# Designing a minibinder against a cysteinyl-tRNA ligase anticodon binding domain-containing protein

Target sequence: MSAHYKQPLDWNDKLINDCQNTLDKWYRVYSSDKKSVQVTEEVLKPLYEDLNTPGYIANLHQLYEKANKGDNKELFISACKFIGLFNEDKKQWEKYKKDKASISESEINNKIDLRNKARANKDYKEADRIRDELLDKGVLIEDKDGKTLWKFK

Starting binder: QSPLLAFLRILREFLREDDPDFRFQYQIMVLAFLEMAAAFAAALPDDGDDDSDGDDDLEAFLEAFLARFIDMFEEMRRRRRRRRS

Here is the predicted structure of the unmutated complex.
């Protein structure tokens, strides 16, 4: 189903962006209050087999899926730390994302206010345009409990 | 020298910086390297006796990846100097 097609020059930029998204998902699972556990031999085995890094990243993705469901977060976090991931706290990751955004937090809040006004006037076309503009700049919005929340993508 | 040794040396320079931005970029680049290796492994033919053509393609990809990595490191250093001045 899913043989991934590669193009050398564009691939590097796309790869970096995809990995930023992966790291963001993994930081949502990360908790600094979890104690390190010994990474199991099964998880480490690919590294002992001629540095089988495809096997190791596959193990990390499988551990992430379990940790995202609340299963064995400690092993996932420890396996990530084994290769130097999670070497900064989650608050610093959120600050890093905000600082690298092409749009300021003040401008985001202003556009959300404009979107709320458009919805109040039943101008749903303008509200959708603003949502699409924010998404193009890397900002996801969610309407919940009568409020609009936002996060960087 | 080999592109892998050059890559590992630059990863070490990212970790030496006392700046969280460099440590986050380190994490992104480590993930990028692992995913690249997985993508190359998935693309290789199953019947491959002779891998010499595949070695050339892998080396060219690693060199391009390394060049991009060096550019990002130097750009981050330049931007940090501007913000501090």
């Amino acid at each position: 189903m899913s043989a991934h097609y590669k193009q050398p020059l564009d691939w590097n930029d796309k790869l970096i962006n995809d990995c930023q998204n992966t790291l963001d998902k993994w930081y949502r699972v990360y908790s600094s209050d979890k104690k390190s556990v010994q990474v199991t031999e099964e998880v480490l085995k690919p590294l002992y087999e001629d540095l089988n890094t495809p096997g190791y990243i596959a193990n990390l993705h499988q551990l992430y899926e379990k940790a995202n469901k609340g299963d064995n977060k400690e092993l996932f976090i420890s396996a990530c730390k084994f290769i130097g991931l999670f070497n900064e706290d989650k608050k610093q990751w959120e600050k890093y994302k905000k600082d690298k955004a092409s749009i300021s937090e003040s401008e985001i809040n202003n556009k959300i206010d404009l979107r709320n006004k458009a919805r109040a006037n039943k101008d749903y076309k303008e509200a959708d345009r603003i949502r699409d503009e924010l998404l193009d700049k890397g900002v996801l919005i969610e309407d919940k409990d009568g409020k609009t929340l936002w996060k960087f993508k | 020298q080999s592109p892998l040794l050059a890559f590992l040396r630059i990863l070490r320079e990212f970790l030496r910086e006392d700046d969280p931005d460099f440590r986050f970029q380190y994490q992104i680049m480590v993930l990028a390297f692992l995913e690249m290796a997985a993508a190359f492994a998935a693309a290789l033919p199953d019947d491959g006796d002779d891998d010499s053509d595949g070695d050339d393609d892998l080396e060219a990809f690693l060199e391009a990846f390394l060049a991009r990595f060096i550019d990002m490191f130097e750009e981050m250093r330049r931007r940090r100097r501007r913000r501090r001045s």

All structures and binding outcomes here are computed, with each verdict drawn from a predicted interface and none from a measurement.

## 1. Mutant P20Q, Y26R

Problem: Are P20Q and Y26R, both in binder helix 2, deleterious to binding of the target?

Solution: Yes, they are predicted to be deleterious, so the starting design remains the baseline. Binder P20 rests against target E88, whereas glutamine only grazes E88 and Q92. Binder Y26 hydrogen-bonds to the backbone of target I83 and lies against G84, but arginine finds no lasting partner. Either loss could contribute.

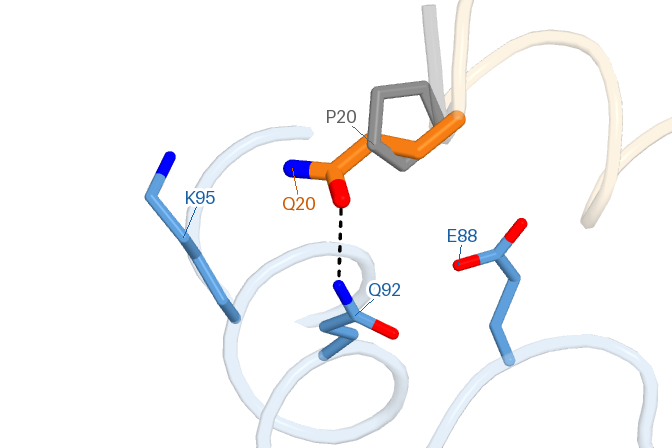
P20Q beside target E88, Q92 and K95, with the old side chain in gray, the new one in orange and target residues in blue. Each close-up shows one of several predicted models, with close polar atoms joined by dashes; some don't hold up in repeat predictions, and the text doesn't count them.

## 2. Mutant F24I, L34F

Problem: Would the helix 2 mutant F24I, L34F outcompete the baseline for the target?

Solution: Plausibly not; they look evenly matched in prediction, and the baseline stays. Binder I24 keeps the phenylalanine's contacts with target E88, Q92, W93 and Y96 but misses Y27. Binder F34 adds target Y56 and I83 to the leucine's T53 and I57, while binder Y26 loses its contacts. Gains and losses may cancel.

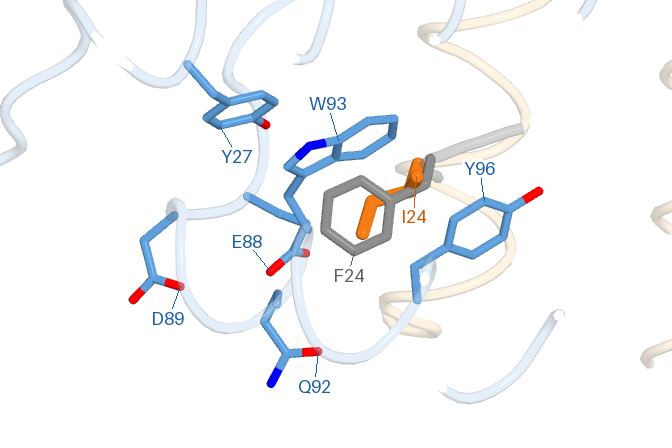
F24I among target Y27, E88, Q92, W93 and Y96.

## 3. Mutant V30H, L34F

Problem: Would the helix 2 mutant V30H, L34F bind the target less well than the baseline?

Solution: Yes, it is predicted to bind far less well and is dropped. Binder V30 only brushes target I83 and L85; histidine presses against I83 and hydrogen-bonds to its backbone. Binder F34 repeats its added contacts, Y26 again disengages, and Q27 stops packing against target Y27. Since L34F was tolerated alongside F24I, suspicion falls on the polar histidine among nonpolar side chains.

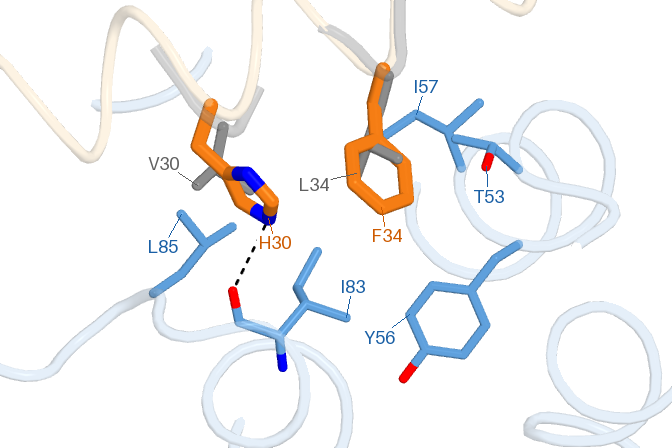
V30H and L34F with target T53, Y56, I57, I83 and L85.

## 4. Mutant D21L, A38I

Problem: Could D21L and A38I, in helix 2, give the binder a tighter hold on the target?

Solution: No, the predicted hold is looser, and neither is kept. Binder L21 lies against target Y96 as the aspartate did. Binder I38 retains target P54 and adds I57, while binder A43 reaches target Y5. These added contacts do not explain the decline.

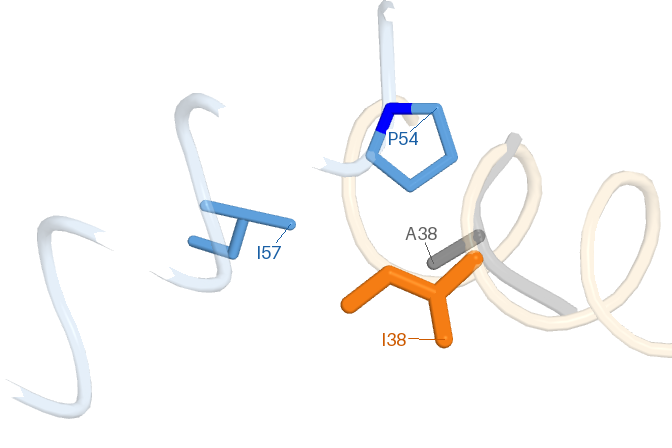
A38I next to target P54 and I57.

## 5. Mutant L34W, A43E

Problem: What do the helix 2 mutations L34W and A43E do to binding?

Solution: They greatly weaken predicted binding and are discarded. In the baseline, binder L34 sits against target T53 and I57, and binder A43 skims target K6. The mutant cannot be placed reliably on the target, so its contacts are unknown. Tryptophan may be too bulky for the site, but the glutamate could also be responsible.

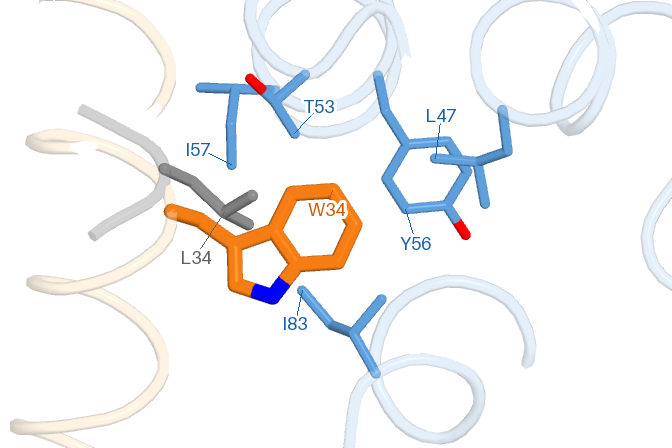
L34W with target L47, T53, Y56, I57 and I83.

## 6. Mutant G54A, F65M

Problem: Are G54A and F65M, in binder helix 3, deleterious to binding?

Solution: No; they are predicted to be advantageous, and this mutant becomes the baseline. Neither original residue touches the target steadily. Binder A54 still does not, and M65 only grazes target L9. Elsewhere, binder R68 gains a salt bridge to target D10, while binder Q27 loses its packing against target Y27. The benefit may be indirect: alanine favors a helix more than glycine does, and flexible methionine could let helix 3 settle differently.

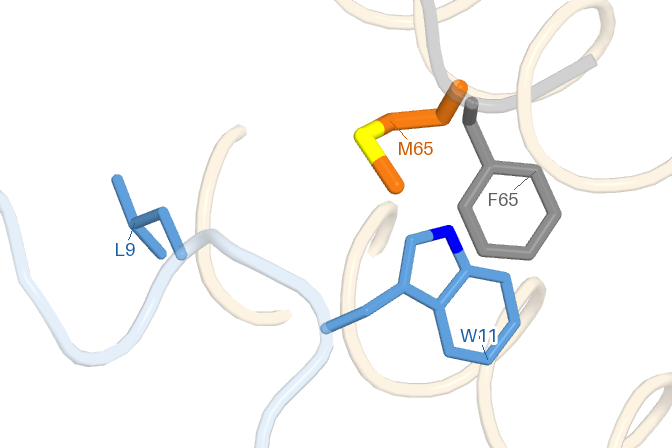
F65M near target L9 and W11, with the old binder laid onto the new pose.

## 7. Mutant P20L, D71A

Problem: Would a mutant with P20L in helix 2 and D71A in helix 3 outcompete the baseline?

Solution: Plausibly not; their predicted binding is about equal, so the baseline stands. Binder L20 keeps the proline's contact with target E88 and adds Q92, apparently to little effect. Binder position 71 has no stable target partner as either aspartate or alanine.

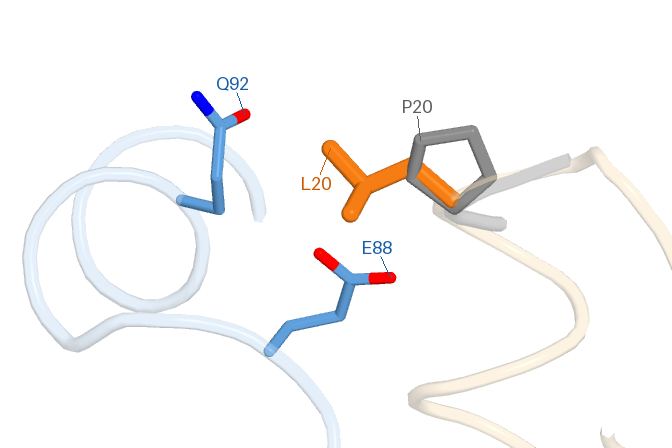
P20L beside target E88 and Q92, with the old binder superimposed on the new pose.

## 8. Mutant Q27L, A41V

Problem: Would the helix 2 mutant Q27L, A41V bind less well than the baseline?

Solution: Yes, far less well according to the prediction, and it is set aside. Binder Q27 hydrogen-bonds to target Y27, N87 and the backbone of F86. Leucine preserves the packing against target L23 and L85, but its side chain cannot form those bonds. Binder V41 loses the alanine's contact with target P54, and the pose shifts. The missing hydrogen bonds are a likely cause, though A41V may contribute.

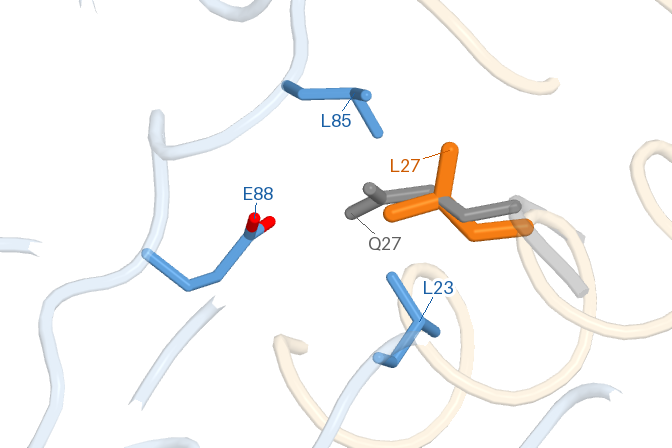
Q27L with target L23, L85 and E88, the old binder overlaid on the new pose.

## 9. Mutant F24I, M36A

Problem: Could F24I and M36A, in helix 2, tighten the binder's hold?

Solution: No, the modelled hold stays similar, and the baseline is unchanged. Binder I24 again gives up only target Y27, against which binder Q27 now packs. Binder M36 spans target L9, D10, W11 and L15, whereas alanine scarcely reaches L15. The methionine's broad contact therefore seems dispensable.

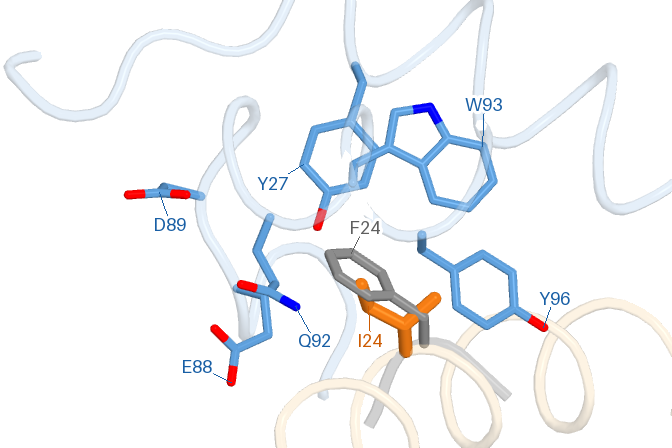
F24I surrounded by target Y27, E88, Q92, W93 and Y96.

## 10. Mutant F33Y, M36K

Problem: What do F33Y and M36K, in binder helix 2, do to binding?

Solution: Nothing notable; predicted binding holds steady, and neither is adopted. Binder F33 leans on target T53, which tyrosine only brushes. Binder K36 leaves the methionine's largely nonpolar patch around target W11, and the salt bridge from binder R68 to target D10 disappears. These contacts appear to carry little of the load.

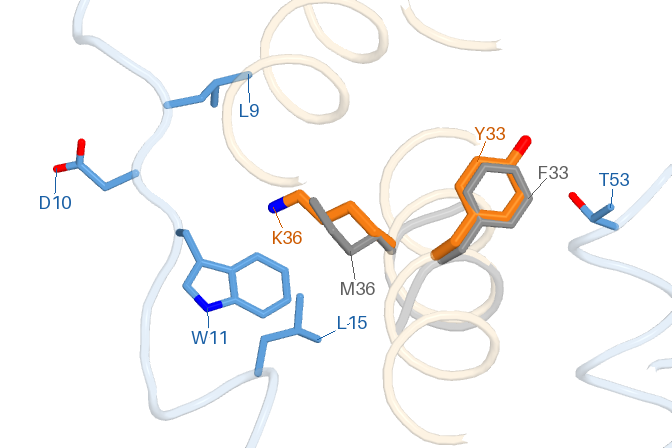
F33Y and M36K with target L9, D10, W11, L15 and T53.

## 11. Mutant M36L, M72A

Problem: Are M36L in binder helix 2 and M72A in helix 3 deleterious to binding?

Solution: No, the pair is computed to be neutral, and the baseline stays. Binder L36 retains target L9 and L15 but lets go of D10 and W11. Shortening binder M72 removes another contact with target W11. Neither methionine seems essential.

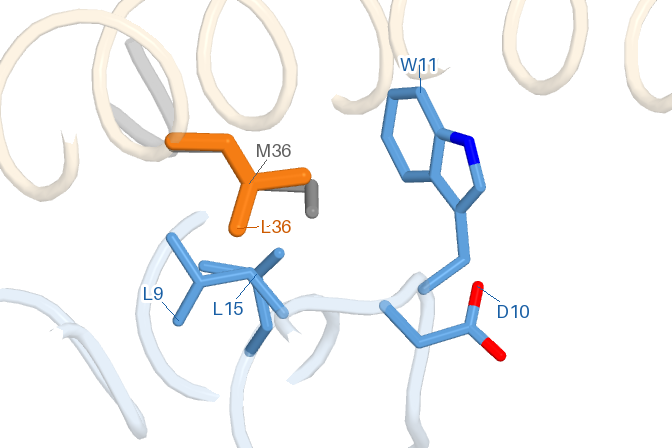
M36L near target L9, D10, W11 and L15.

## 12. Mutant Q27M, L34V

Problem: Would the helix 2 mutant Q27M, L34V outcompete the baseline?

Solution: No, the prediction suggests it would lose, so it is not kept. Binder M27 fits against target L23, L85, N87 and E88 but makes none of the glutamine's hydrogen bonds. Binder V34 retains target I57 and adds T53, while binder R68 loses its salt bridge. Packing alone seems a poor substitute for the glutamine's amide, although the valine's effect cannot be separated.

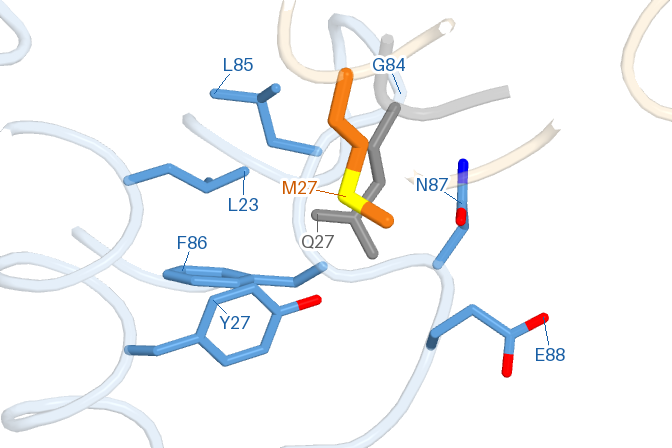
Q27M among target L23, Y27, L85, F86, N87 and E88.

## 13. Mutant F24I, F40M

Problem: Would the helix 2 mutant F24I, F40M bind less well than the baseline?

Solution: No, it is expected to bind about as well, and the baseline is retained. Binder I24 once more misses target Y27 while holding E88, Q92, W93 and Y96. Binder M40 reaches target Y5, where phenylalanine had no lasting contact. With F24I neutral in three different pairings, position 24 probably does not need an aromatic ring.

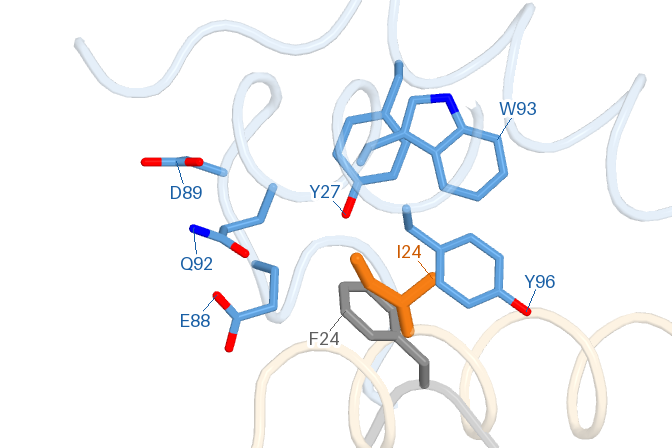
F24I alongside target Y27, E88, Q92, W93 and Y96.

## 14. Mutant Q27R, E35K

Problem: Could Q27R and E35K, in helix 2, give the binder a tighter hold?

Solution: No, the predicted hold is much looser, and both are rejected. Binder R27 forms a salt bridge with target E88 but forfeits the hydrogen bonds to target Y27, F86 and N87. Binder K35 trades target I57 and a hydrogen bond to H61 for L15, C19 and a hydrogen bond to T22. The salt bridge apparently cannot replace the glutamine's bonds, though the charge reversal at position 35 may also hurt.

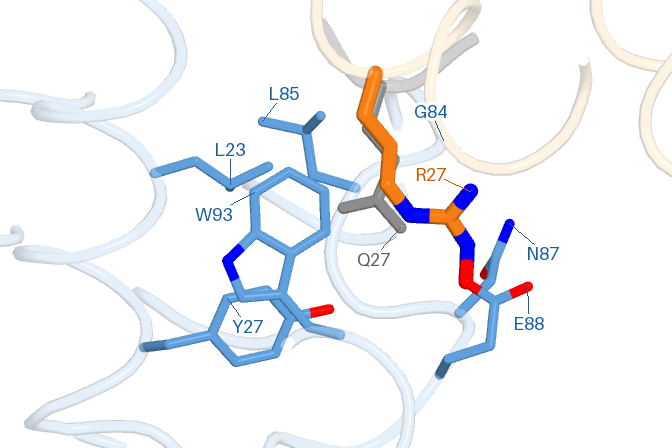
Q27R with target L23, Y27, L85, N87, E88 and W93.

## 15. Mutant F7A, L58F

Problem: What do F7A in binder helix 1 and L58F in helix 3 do to binding?

Solution: They strengthen predicted binding, and both join the baseline. Binder L58 had no steady target partner, but the larger phenylalanine reaches L51 in a target loop. Binder position 7 makes no lasting target contact either way. Binder Q27, L34 and A38 gain packing against target Y27, Y56 and T53, respectively, while binder E35 releases target I57 and H61. Covering the loop's nonpolar leucine plausibly helps, although F7A could act by changing how the helices fit together.

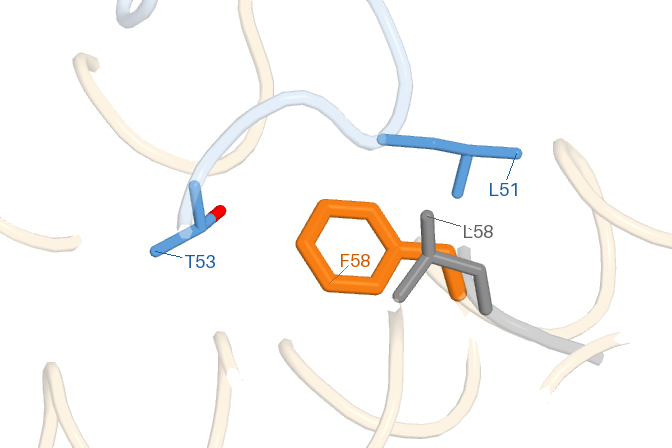
L58F beside target L51 and T53, with the old binder laid onto the new pose.

## 16. Mutant I28E, F61R

Problem: Are I28E in binder helix 2 and F61R in helix 3 deleterious to binding?

Solution: Yes, they are predicted to be severely deleterious and are dropped. Binder I28 nestles against target Q20 and W93. Glutamate loses W93, though it hydrogen-bonds to target Q20 and Y96, touches L23 and forms a salt bridge with K100. Binder R61 loses the phenylalanine's faint contact with target P8. Partly burying either new charge may cost more than the added bonds repay.

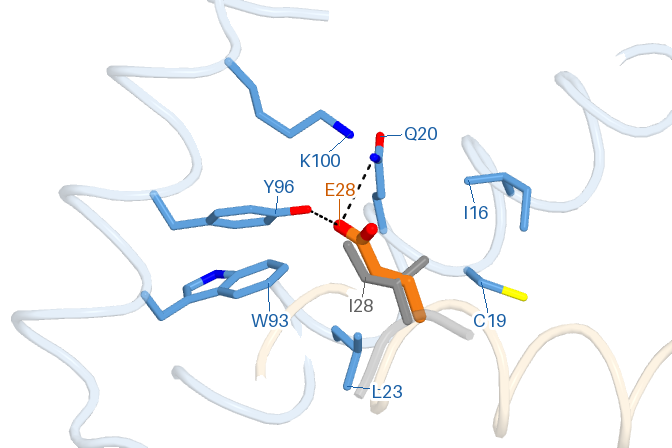
I28E among target Q20, L23, W93, Y96 and K100.

## 17. Mutant L4S, A54I

Problem: Would a mutant with L4S in helix 1 and A54I in helix 3 outcompete the baseline?

Solution: No, it would be expected to lose, and the baseline stands. Binder L4 rests on target L47 and T53, and the small, polar serine holds neither. Binder S2, L5 and R12 also lose contacts, suggesting that helix 1 loosens. Binder I54 gives up the alanine's slight touch on target L51 and may share the blame.

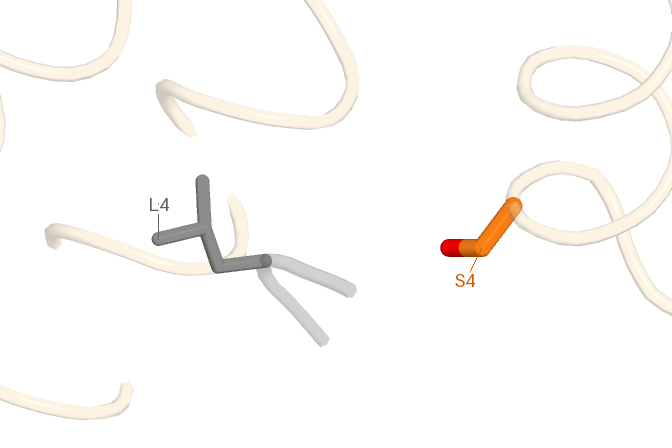
L4S with the old binder laid onto the new pose and no target residue near enough to draw.

## 18. Mutant I28L, R83F

Problem: Would a mutant with I28L in helix 2 and R83F in helix 3 bind less well than the baseline?

Solution: Yes, it is modelled as binding less well and is not adopted. Binder L28 keeps target Q20 and W93 and adds C19. Binder F83 reaches target L149, W150 and K151, where arginine had no stable partner. However, binder P20 and F24 both lose target E88, and F24 also loses target Y27. The new contacts may come at the expense of the existing fit.

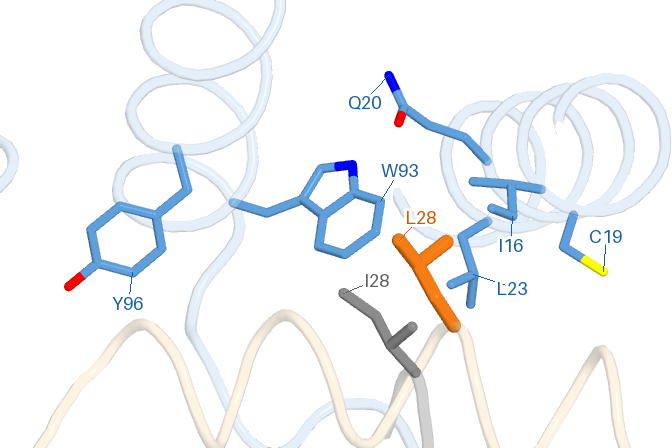
I28L near target C19, Q20, L23, W93 and Y96.

## 19. Mutant Q25E, Q27R

Problem: Could Q25E and Q27R, in helix 2, give the binder a tighter hold?

Solution: No, the computed hold is far looser, and neither is kept. Binder E25 lies against target Y96 just as glutamine did. Binder R27 forms a salt bridge with target E88 and hydrogen-bonds to the backbone of G84 and L85, but abandons target Y27, F86 and N87. Binder P20, D21 and R23 lose contacts too. Both mutants containing Q27R fall sharply, which suggests that the long, charged arginine suits this site poorly.

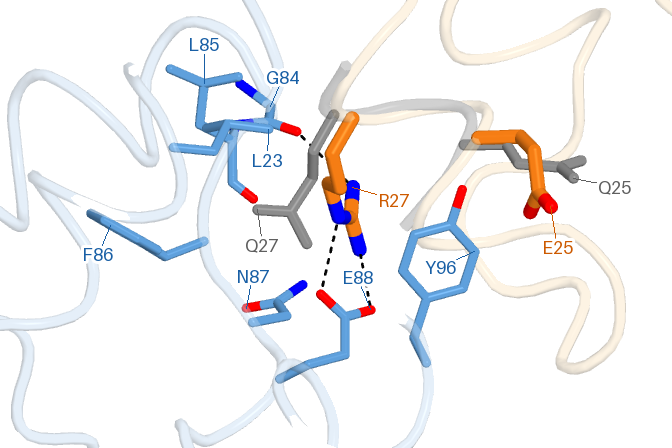
Q25E and Q27R with target G84, L85, F86, N87, E88 and Y96.

## The final design and what the target wants

The best design carries G54A and F65M from mutant 6 and F7A and L58F from mutant 15. It is predicted to bind far better than the starting binder.

Final binder: QSPLLAALRILREFLREDDPDFRFQYQIMVLAFLEMAAAFAAALPDDGDDDSDADDDFEAFLEAMLARFIDMFEEMRRRRRRRRS

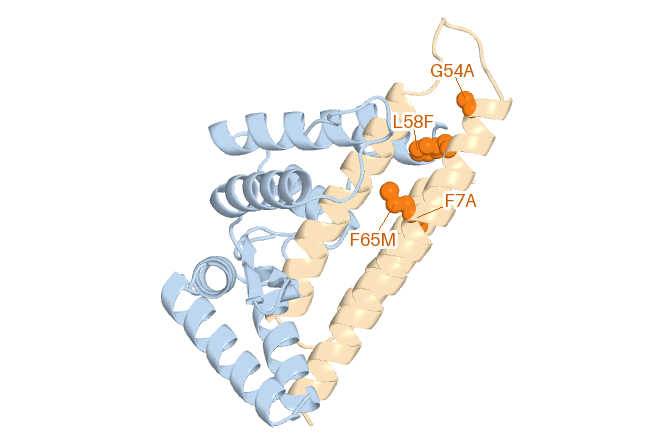
The final complex, with the target in pale blue, the binder in pale orange and the side chains changed by F7A, G54A, L58F and F65M as orange spheres.

The predictions favor preserving helix 2, which carries most of the interface, and adjusting the helices that flank it. Because mutations came in pairs, preferences at single positions are inferences.

The clearest preference is for glutamine at binder position 27, whose amide can both donate and accept hydrogen bonds where it meets target Y27, N87 and the F86 backbone. Around it, the favored design has binder Y26 bonded to the backbone of target I83, a small V30 and a row of nonpolar side chains. In that row, binder F24 (isoleucine also serves) and I28 meet target W93, the unvaried binder L31 meets target L23 and W26, and binder L34 meets target Y56 and I57.

On the flanks, the predictions favor nonpolar contacts from binder L4 to target L47 and from binder F58 to target L51, together with alanine at binder positions 7 and 54 and methionine at 65. Binder position 36 is permissive, accepting alanine, leucine or lysine.

They disfavor replacing binder Q27 with a nonpolar or positively charged residue. Less certainly, they argue against charges at binder positions 28 and 61, arginine at 26, histidine at 30, tryptophan at 34 and serine at 4. Extra contacts, even salt bridges, are no assurance of better predicted binding, especially when they displace the interactions around binder Q27.